Mutations in an antibody Fv modelled against a MerR family regulator

The target is a MerR HTH family regulatory protein from Lachnospiraceae, possibly a single domain of it.

Target sequence: MEKKMTSGEIAEKTGVSQKALRLYDEKGLLKPVGYTEGNYRLYDNESLAVLEKIIALKHVGFTFKGYRD

Starting Fv, with heavy (HC) and light (LC) chains each numbered sequentially: VH: EVQLLESGPGLVKPSQTLSLTCTVSGGSISSKKYAWSWIRQHPGKGLEWIGYIFSRGKTYYNPSLKSRVAMSVDTSKNQFSLTLSSVTAADTAVYYCARLRLIDFAFDIWGQGTLVTVSS VL: DIQMTQSPSSLSASVGDRVTIACRASQSISSYLNWYQQKPGKAPKLLIYAASSLESGVPSRFSGSGSGTDFTLTISSVRPEDFATYFCQQSLGLTTTFGQGTKVDIK

This is the structural model for those sequences.
Amino acid sequence: MEKKMTSGEIAEKTGVSQKALRLYDEKGLLKPVGYTEGNYRLYDNESLAVLEKIIALKHVGFTFKGYRD
Amino acid sequence: EVQLLESGPGLVKPSQTLSLTCTVSGGSISSKKYAWSWIRQHPGKGLEWIGYIFSRGKTYYNPSLKSRVAMSVDTSKNQFSLTLSSVTAADTAVYYCARLRLIDFAFDIWGQGTLVTVSS
Amino acid sequence: DIQMTQSPSSLSASVGDRVTIACRASQSISSYLNWYQQKPGKAPKLLIYAASSLESGVPSRFSGSGSGTDFTLTISSVRPEDFATYFCQQSLGLTTTFGQGTKVDIK
């Protein structure tokens, strides 16, 4: 059974704010894999890998452009 | 117009260190849009990613090679380099340098490749 | 470690045939998949990025599809210059892996 993380859990694990996670979702950089019954975002280990990549890219000065499709 | 060219010895003895340099022309190695990578291809086989380096020196390596690999960047010469220690015949391959595009992690520009043979 | 498995390992085709090549990831990689073409004695060339986006200068007869674990590269009508080996590459996180390759030969 694959373990899912809430926005709060993945934010604590990575140091990324929950506001940044919402922004990444809106821009298409990191989409949640599902939602709780209460409509809270869920993430998995694949989400964690992508988020760690986003963090590394920001640290080296890479600038993400907005993705509103 | 960006071009990458590998250079270094084509023959290395077992247990020695393989050293290669990639020279970047027509563009800056300091660009924040790219990282700089080494990829190898064993005779008659597929591609194996070795690692990539950012212009400020941060590295990420293939876990299977991490204990033997080091990469560096020299921005003044517009070059990046690879060392692979304690080589054996299993390290015989064509070594490519390649540019990693950070928006999608695709390798969009490749050098011509250089054959390195590990033999006594 | 994310393993990428291509099928078939090789195939033969006649000019004008539709060719499809599959790539399967050992876990979901969303659409973080790129495709390359390599001719003998040459470096690989990027064809497709983000599973389905055609790289500039690549002929429109090439297309990519899929997401999750199952991906396909299609050549709608193969040309003589398309006989080569094709590789997929996953780029989900900070590390990357290639498929073992699919050789496309002239029949």

All structures and effects described here are a model's predictions and have not been verified by experiment.

The first mutant carries HC F105L in CDR-H3, where the phenylalanine rests against target K53 and L57. Computed binding goes down sharply, and the starting Fv remains the working design. The model cannot place the mutant reliably on the target. Leucine is also hydrophobic, so the ring's size and flat face are probably what matter.

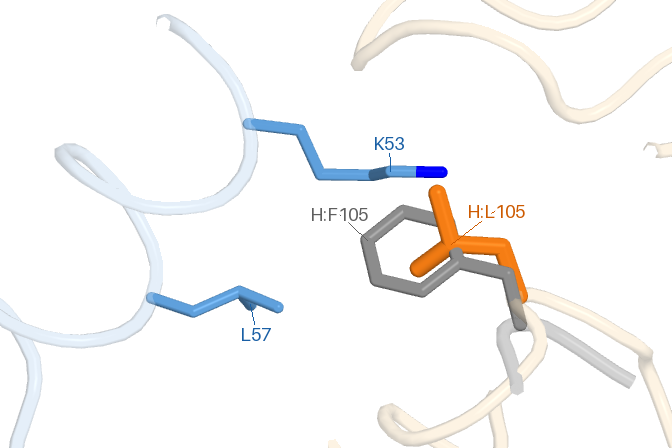
HC F105L beside target K53 and L57, with the old side chain gray, the new one orange and target residues blue. The close-ups each come from a single predicted structure, whose polar contacts are dashed; the discussion ignores those that don't recur across predictions.

LC G93D adds a side chain in CDR-L3, where glycine only grazes target A49 and K53. Computed binding goes down, and the mutation is dropped. The aspartate sits near target E52, suggesting repulsion between like charges. HC F54 also loses target L57, and HC I103 loses target F62.

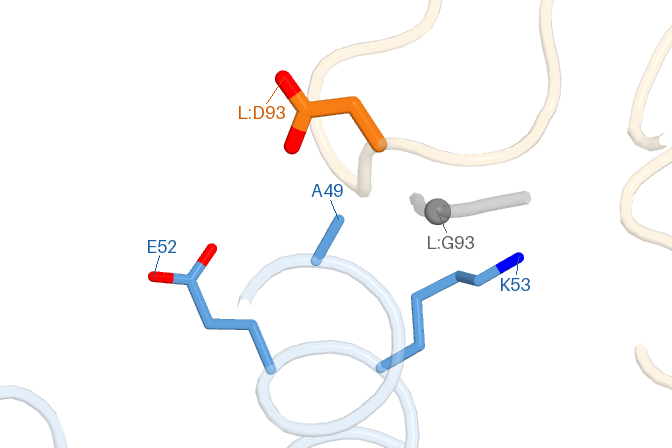
LC G93D with target A49, E52 and K53.

In CDR-H2, HC F54W enlarges a ring that lies on target L57 and V60. The result is a fall in computed binding, so F54 stays. Tryptophan keeps V60 but loses L57, and a new contact between HC K58 and target H59 does not compensate. The larger ring probably fits this hydrophobic patch less well.

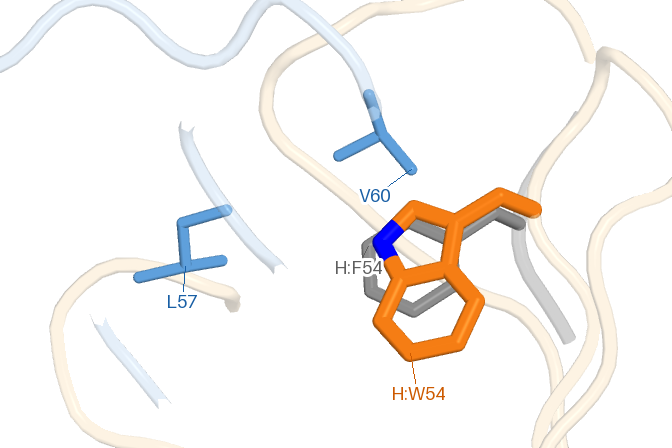
HC F54W with target L57 and V60.

LC L92K replaces a CDR-L3 leucine that touches target E46, A49 and V50 and hydrogen bonds to target K53 through its backbone. Computed binding goes down steeply, and the mutant is discarded. No dependable pose emerges. Although E46 is acidic, lysine probably suffers from bringing a charge against nonpolar A49 and V50 and close to K53.

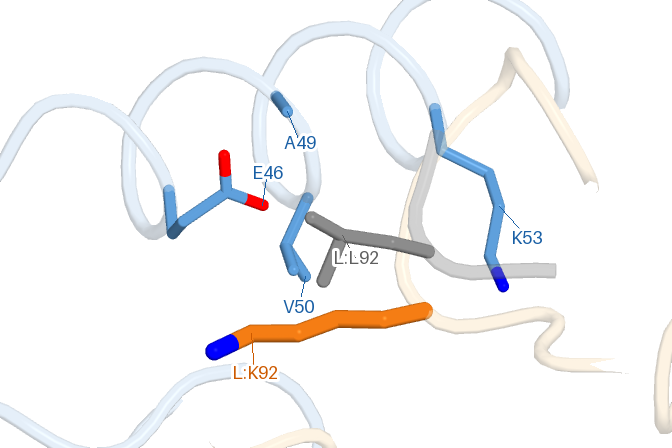
LC L92K with target E46, A49, V50 and K53.

LC S91T alters the neighboring residue, whose backbone also hydrogen bonds to target K53. Computed binding is essentially unchanged, and the working design keeps serine. Threonine makes the same bond, as expected for an interaction that uses the main chain.

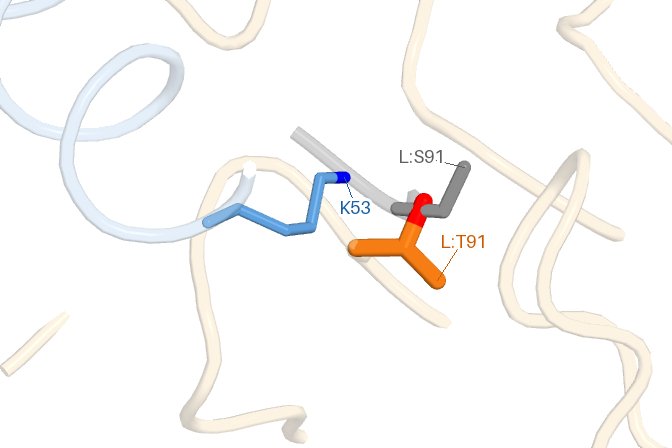
LC S91T with target K53.

The next mutant combines HC L102D, LC S91T and LC T95P. HC L102, in CDR-H3, lies against target L57 and F62, LC S91 bonds to target K53, and LC T95 has no stable contact. Computed binding goes far down, and none of the mutations is kept. The complex has no reliable pose. Since S91T is neutral alone, the likely causes are a carboxylate on a hydrophobic patch, a proline constraining CDR-L3, or both.

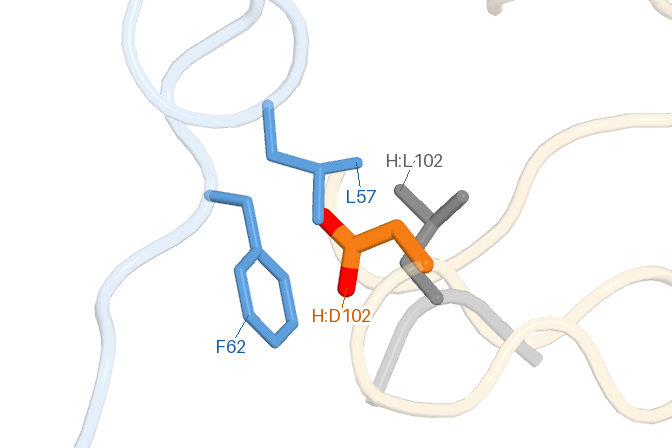
HC L102D laid onto the earlier design's pose, with target L57 and F62.

In CDR-L1, LC S28R replaces a serine that just reaches target E46. Computed binding goes up, and this mutant becomes the working design. The arginine forms a salt bridge with E46, and its length and positive charge plausibly explain the gain.

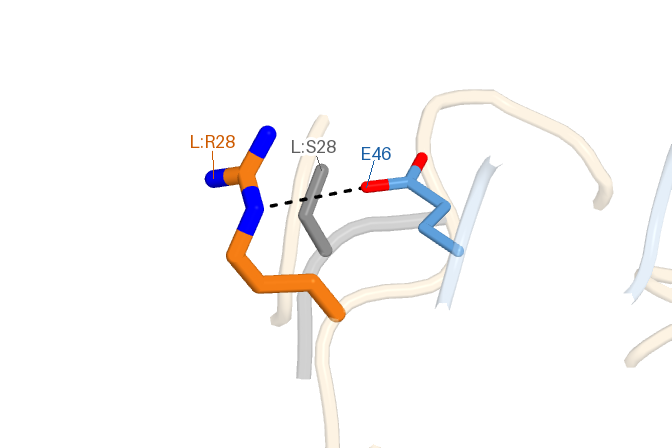
LC S28R with target E46.

HC S55N, LC R28S and LC S91G are tested together. HC S55 has no consistent contact, LC R28 pairs with target E46, and the LC S91 backbone bonds to target K53. A large drop in computed binding follows, and the working design stands. N55 skims target V60, and G91 keeps the backbone bond. S28 offers E46 a hydrogen bond in place of the salt bridge, while LC S30 loses its backbone bond to E46. Giving up the arginine probably accounts for part of the drop, and glycine may also loosen CDR-L3.

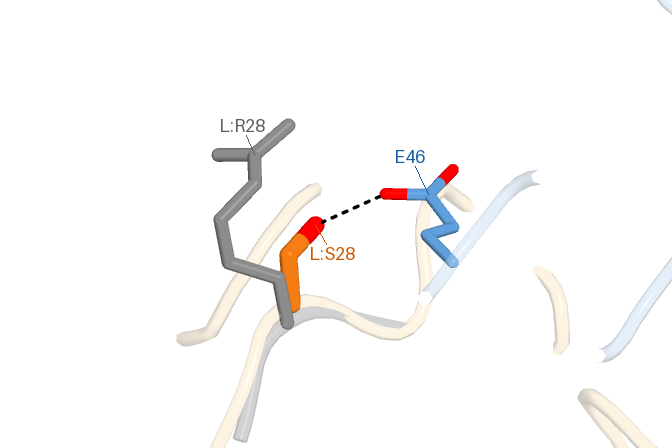
LC R28S with target E46.

LC S30W changes the CDR-L1 serine whose backbone hydrogen bonds to target E46. With it, computed binding goes up, and W30 joins R28 in the working design. The indole spreads over target V33, E46, S47 and V50, while LC Q27 gains a hydrogen bond to E46 and LC L92 settles against V50. Covering this partly nonpolar surface appears to be worth more than the serine's bond.

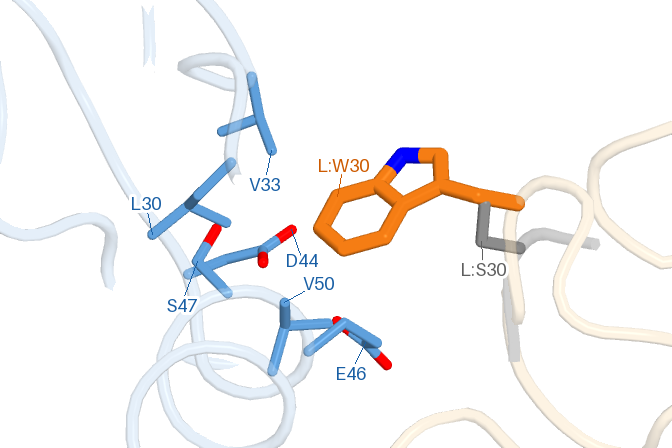
LC S30W with target V33, E46, S47 and V50.

Another mutant carries HC K32E, HC K58M and LC L94D. HC K32, in CDR-H1, brushes target V60, G61 and F62, HC K58 brushes V60, and LC L94 rests on target E52, K53 and A56. Computed binding goes down heavily, and the set is rejected. The model finds no convincing pose. L94D is a plausible cause, as it removes hydrophobic packing and brings an acid toward E52, but its effect is not isolated.

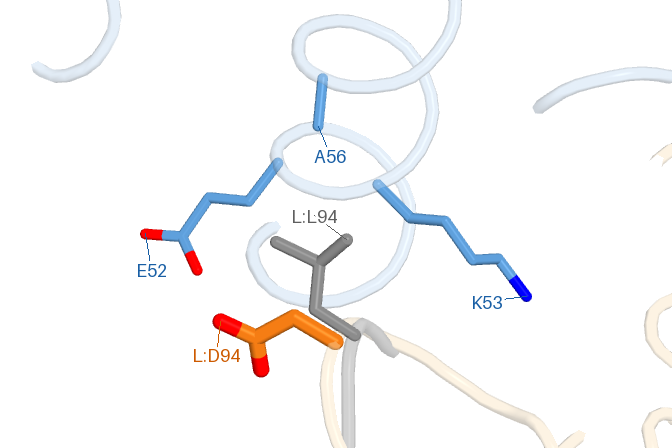
LC L94D laid onto the earlier design's pose, with target E52, K53 and A56.

HC L102Y, HC F105Y and LC Y32G alter residues that contact target L57 and F62, K53 and L57, and V50, respectively. Here computed binding goes down by a wide margin, leaving the working design as it is. The mutant's placement is uncertain. Added hydroxyls may be hard to bury around L57, and glycine removes the ring that covers V50, so any of the three could contribute.

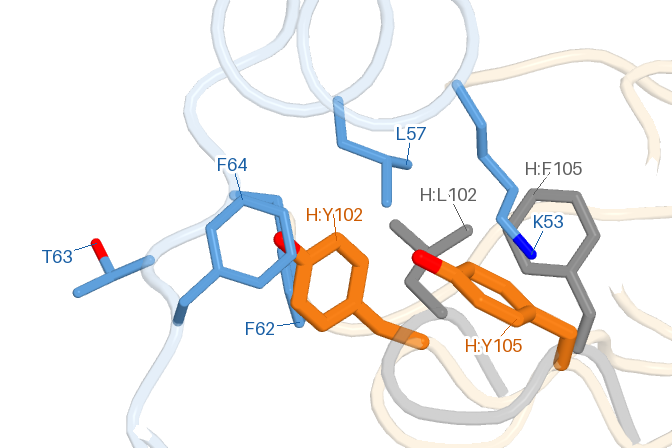
HC L102Y and HC F105Y laid onto the earlier design's pose, with target K53, L57 and F62.

HC K58Y is combined with LC Q27R and LC T96V. HC K58, in CDR-H2, lightly touches target V60, LC Q27 hydrogen bonds to target E46, and LC T96 has no lasting contact. Computed binding goes up, and all three enter the working design. Y58 hydrogen bonds to target H59 and lies against H59 and V60, and HC R56 gains a bond to the H59 backbone. R27 rests on E46, while V96 still makes no steady contact. The tyrosine, offering both a ring and a hydroxyl, is the most visible explanation, though the credit cannot be divided.

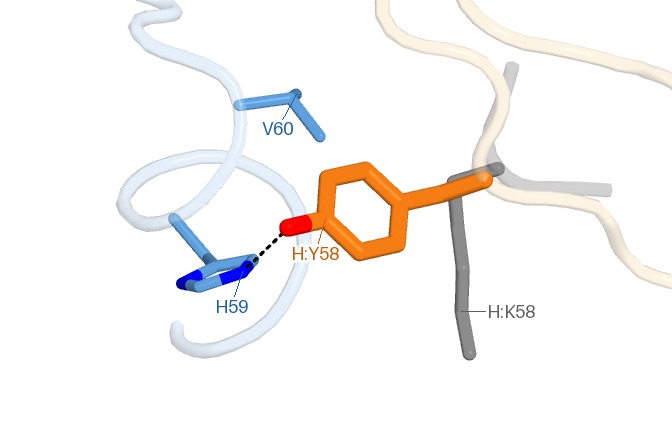
HC K58Y with target H59 and V60.

The following mutant has HC L102M, LC R28H and LC W30N. HC L102 touches target L57 and F62, LC R28 now forms salt bridges with target D44 and E46, and LC W30 covers target V33, E46, S47 and V50. Computed binding goes down, so the mutations are set aside. M102 keeps the leucine's contacts and adds target V60, and LC Y32 gains a bond to the target L29 backbone. However, H28 hardly reaches E46 and N30 has no stable contact, which points to CDR-L1 as the likely source of the loss.

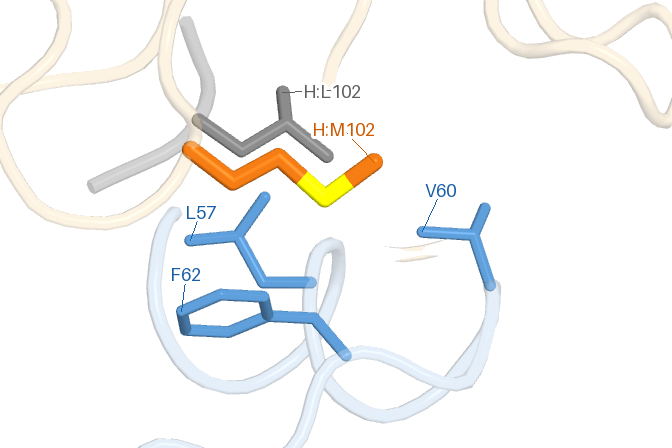
HC L102M with target L57, V60 and F62.

HC L102Y is next paired with LC S91E and LC L92A. HC L102 sits on target L57 and F62, both LC residues bond to target K53 through the backbone, and L92 also touches target E46, A49 and V50. The mutant takes computed binding far down and is not retained. Y102 adds target V60, and E91 keeps its bond while forming salt bridges with target K53 and R68. A92, however, makes only glancing contact and loses its backbone bond. HC K32 loses target G61, HC R56 loses its bond to target H59, and HC Y58 stops packing on H59. These losses seem to outweigh the salt bridges and other new light-chain contacts.

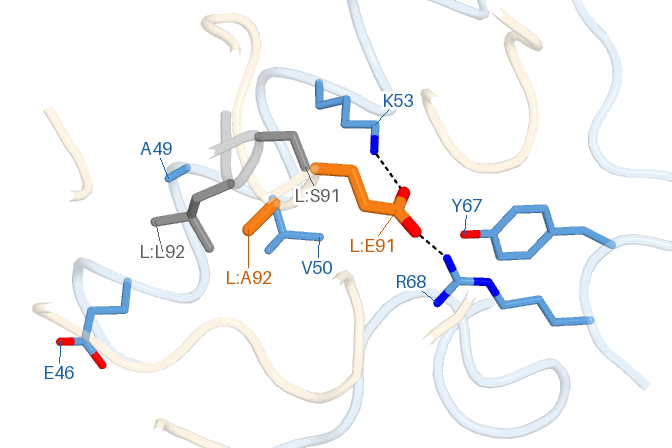
LC L92A and LC S91E with target A49, V50, K53 and R68.

HC I103E puts an acid in CDR-H3 where isoleucine contacts target F62 and Y67. Computed binding holds about level, and I103 is retained. Glutamate still lies against F62 but loses Y67, suggesting that this position tolerates charge and that the Y67 contact contributes little.

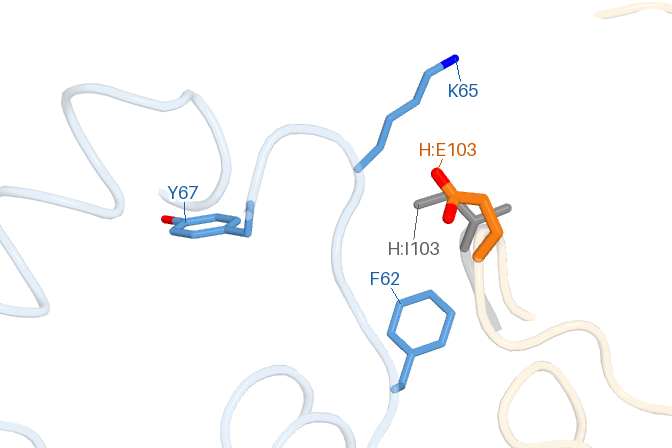
HC I103E with target F62, K65 and Y67.

HC F54Y, LC R27G and LC G93R change a ring on target L57 and V60, an arginine on target E46, and a glycine near target A49 and K53. Computed binding goes down greatly, and none is adopted. Y54 keeps V60 but loses L57, as tryptophan does. R93 meets A49, G27 makes no steady contact, and LC R28 loses its salt bridge with E46. Weaker contact at both L57 and E46 is a likely explanation.

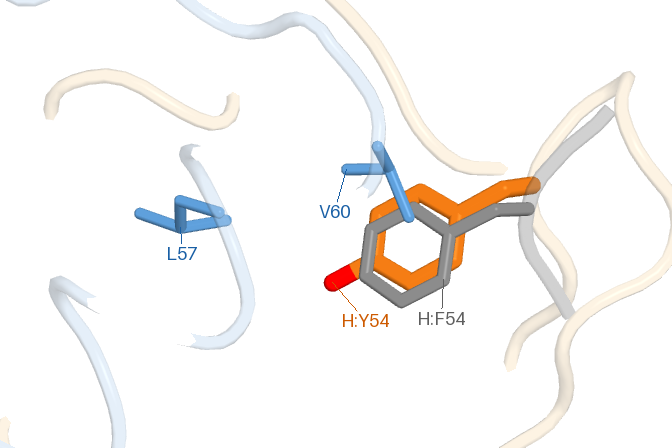
HC F54Y with target L57 and V60.

LC R28S, LC Y32W and LC G93T make up a further mutant. R28 pairs with target D44 and E46, Y32 rests on target V50, and G93 grazes target A49 and K53. There is a large fall in computed binding, and the working design is unchanged. W32 extends to target K53 and Y67, LC W30 adds target L30, and T93 remains marginal. S28 touches E46 without salt bridges, LC L92 loses V50, and HC K32 loses target G61. The added aromatic contacts apparently cannot offset these losses.

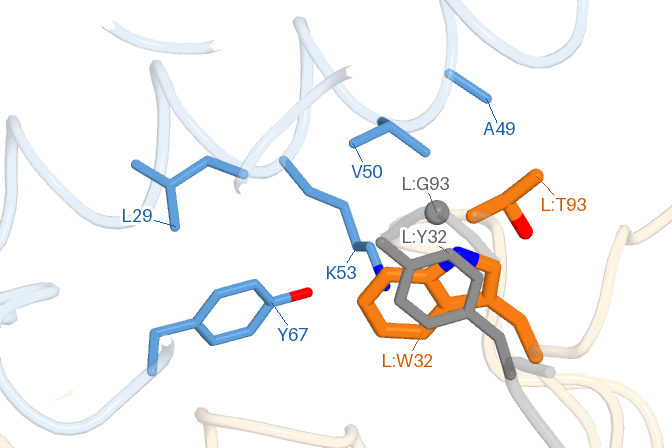
LC Y32W and LC G93T with target A49, V50, K53 and Y67.

HC Y60V and HC L102F are tested with LC S91T. HC Y60 just touches target A56, HC L102 contacts target L57 and F62, and LC S91 bonds to target K53. Computed binding goes down, and the mutant is not kept. F102 adds target V60 and T91 keeps its bond, but the new valine has no stable contact. HC F54 loses L57, and HC Y58 no longer packs against target H59 or V60. Either heavy-chain mutation may be unsettling CDR-H2.

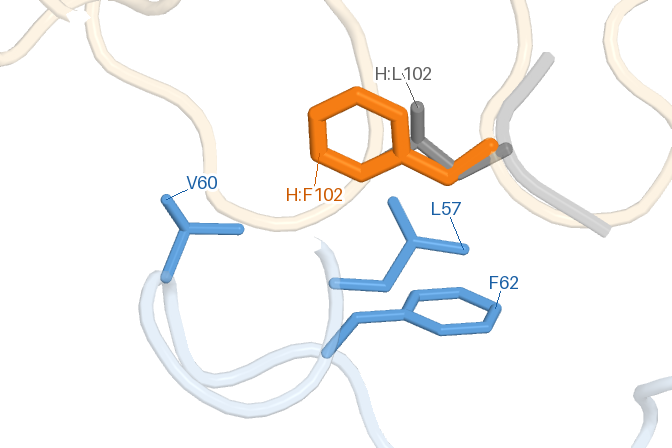
HC L102F with target L57, V60 and F62.

The best design carries HC K58Y and LC Q27R, S28R, S30W and T96V. Its computed binding is far above that of the starting Fv, and its interface is predicted with confidence.

Final sequence: VH: EVQLLESGPGLVKPSQTLSLTCTVSGGSISSKKYAWSWIRQHPGKGLEWIGYIFSRGYTYYNPSLKSRVAMSVDTSKNQFSLTLSSVTAADTAVYYCARLRLIDFAFDIWGQGTLVTVSS VL: DIQMTQSPSSLSASVGDRVTIACRASRRIWSYLNWYQQKPGKAPKLLIYAASSLESGVPSRFSGSGSGTDFTLTISSVRPEDFATYFCQQSLGLTVTFGQGTKVDIK

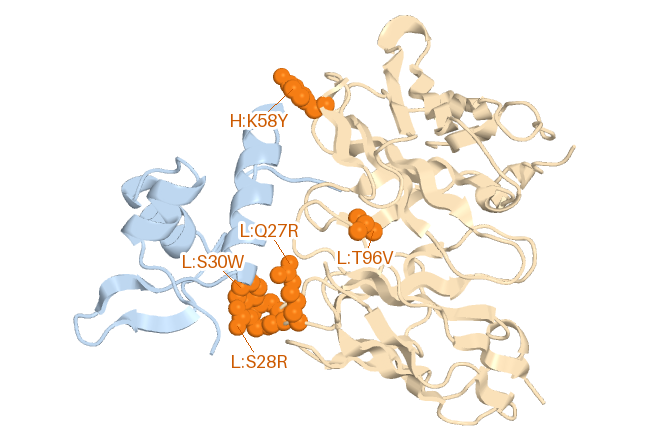
The final complex, with the target pale blue, the binder pale orange and side chains that differ from the start as orange spheres.

On this target, the predictions favor hydrophobic cover of L57, V60 and F62, supplied by phenylalanine at HC 54 and 105 and leucine at HC 102. The target helix bearing A49, V50, K53 and A56 suits leucine at LC 92 and 94 and tyrosine at LC 32, with the LC 91 and 92 backbones bonding to K53. The acidic D44 and E46 favor arginine at LC 28, and the surface around V33 and V50 favors tryptophan at LC 30. Tyrosine at HC 58, against target H59, and arginine at LC 27 are supported only as part of a combination.

The predictions argue against an acid near target E52, lysine at LC 92, leucine at HC 105 and a larger ring at HC 54. No replacement of HC L102 or LC G93 appears in an improved mutant, although most come with other mutations. Threonine at LC 91 and glutamate at HC 103 are tolerated without benefit. New contacts are not expected to help binding when they come at the cost of existing packing or the salt bridge to target E46.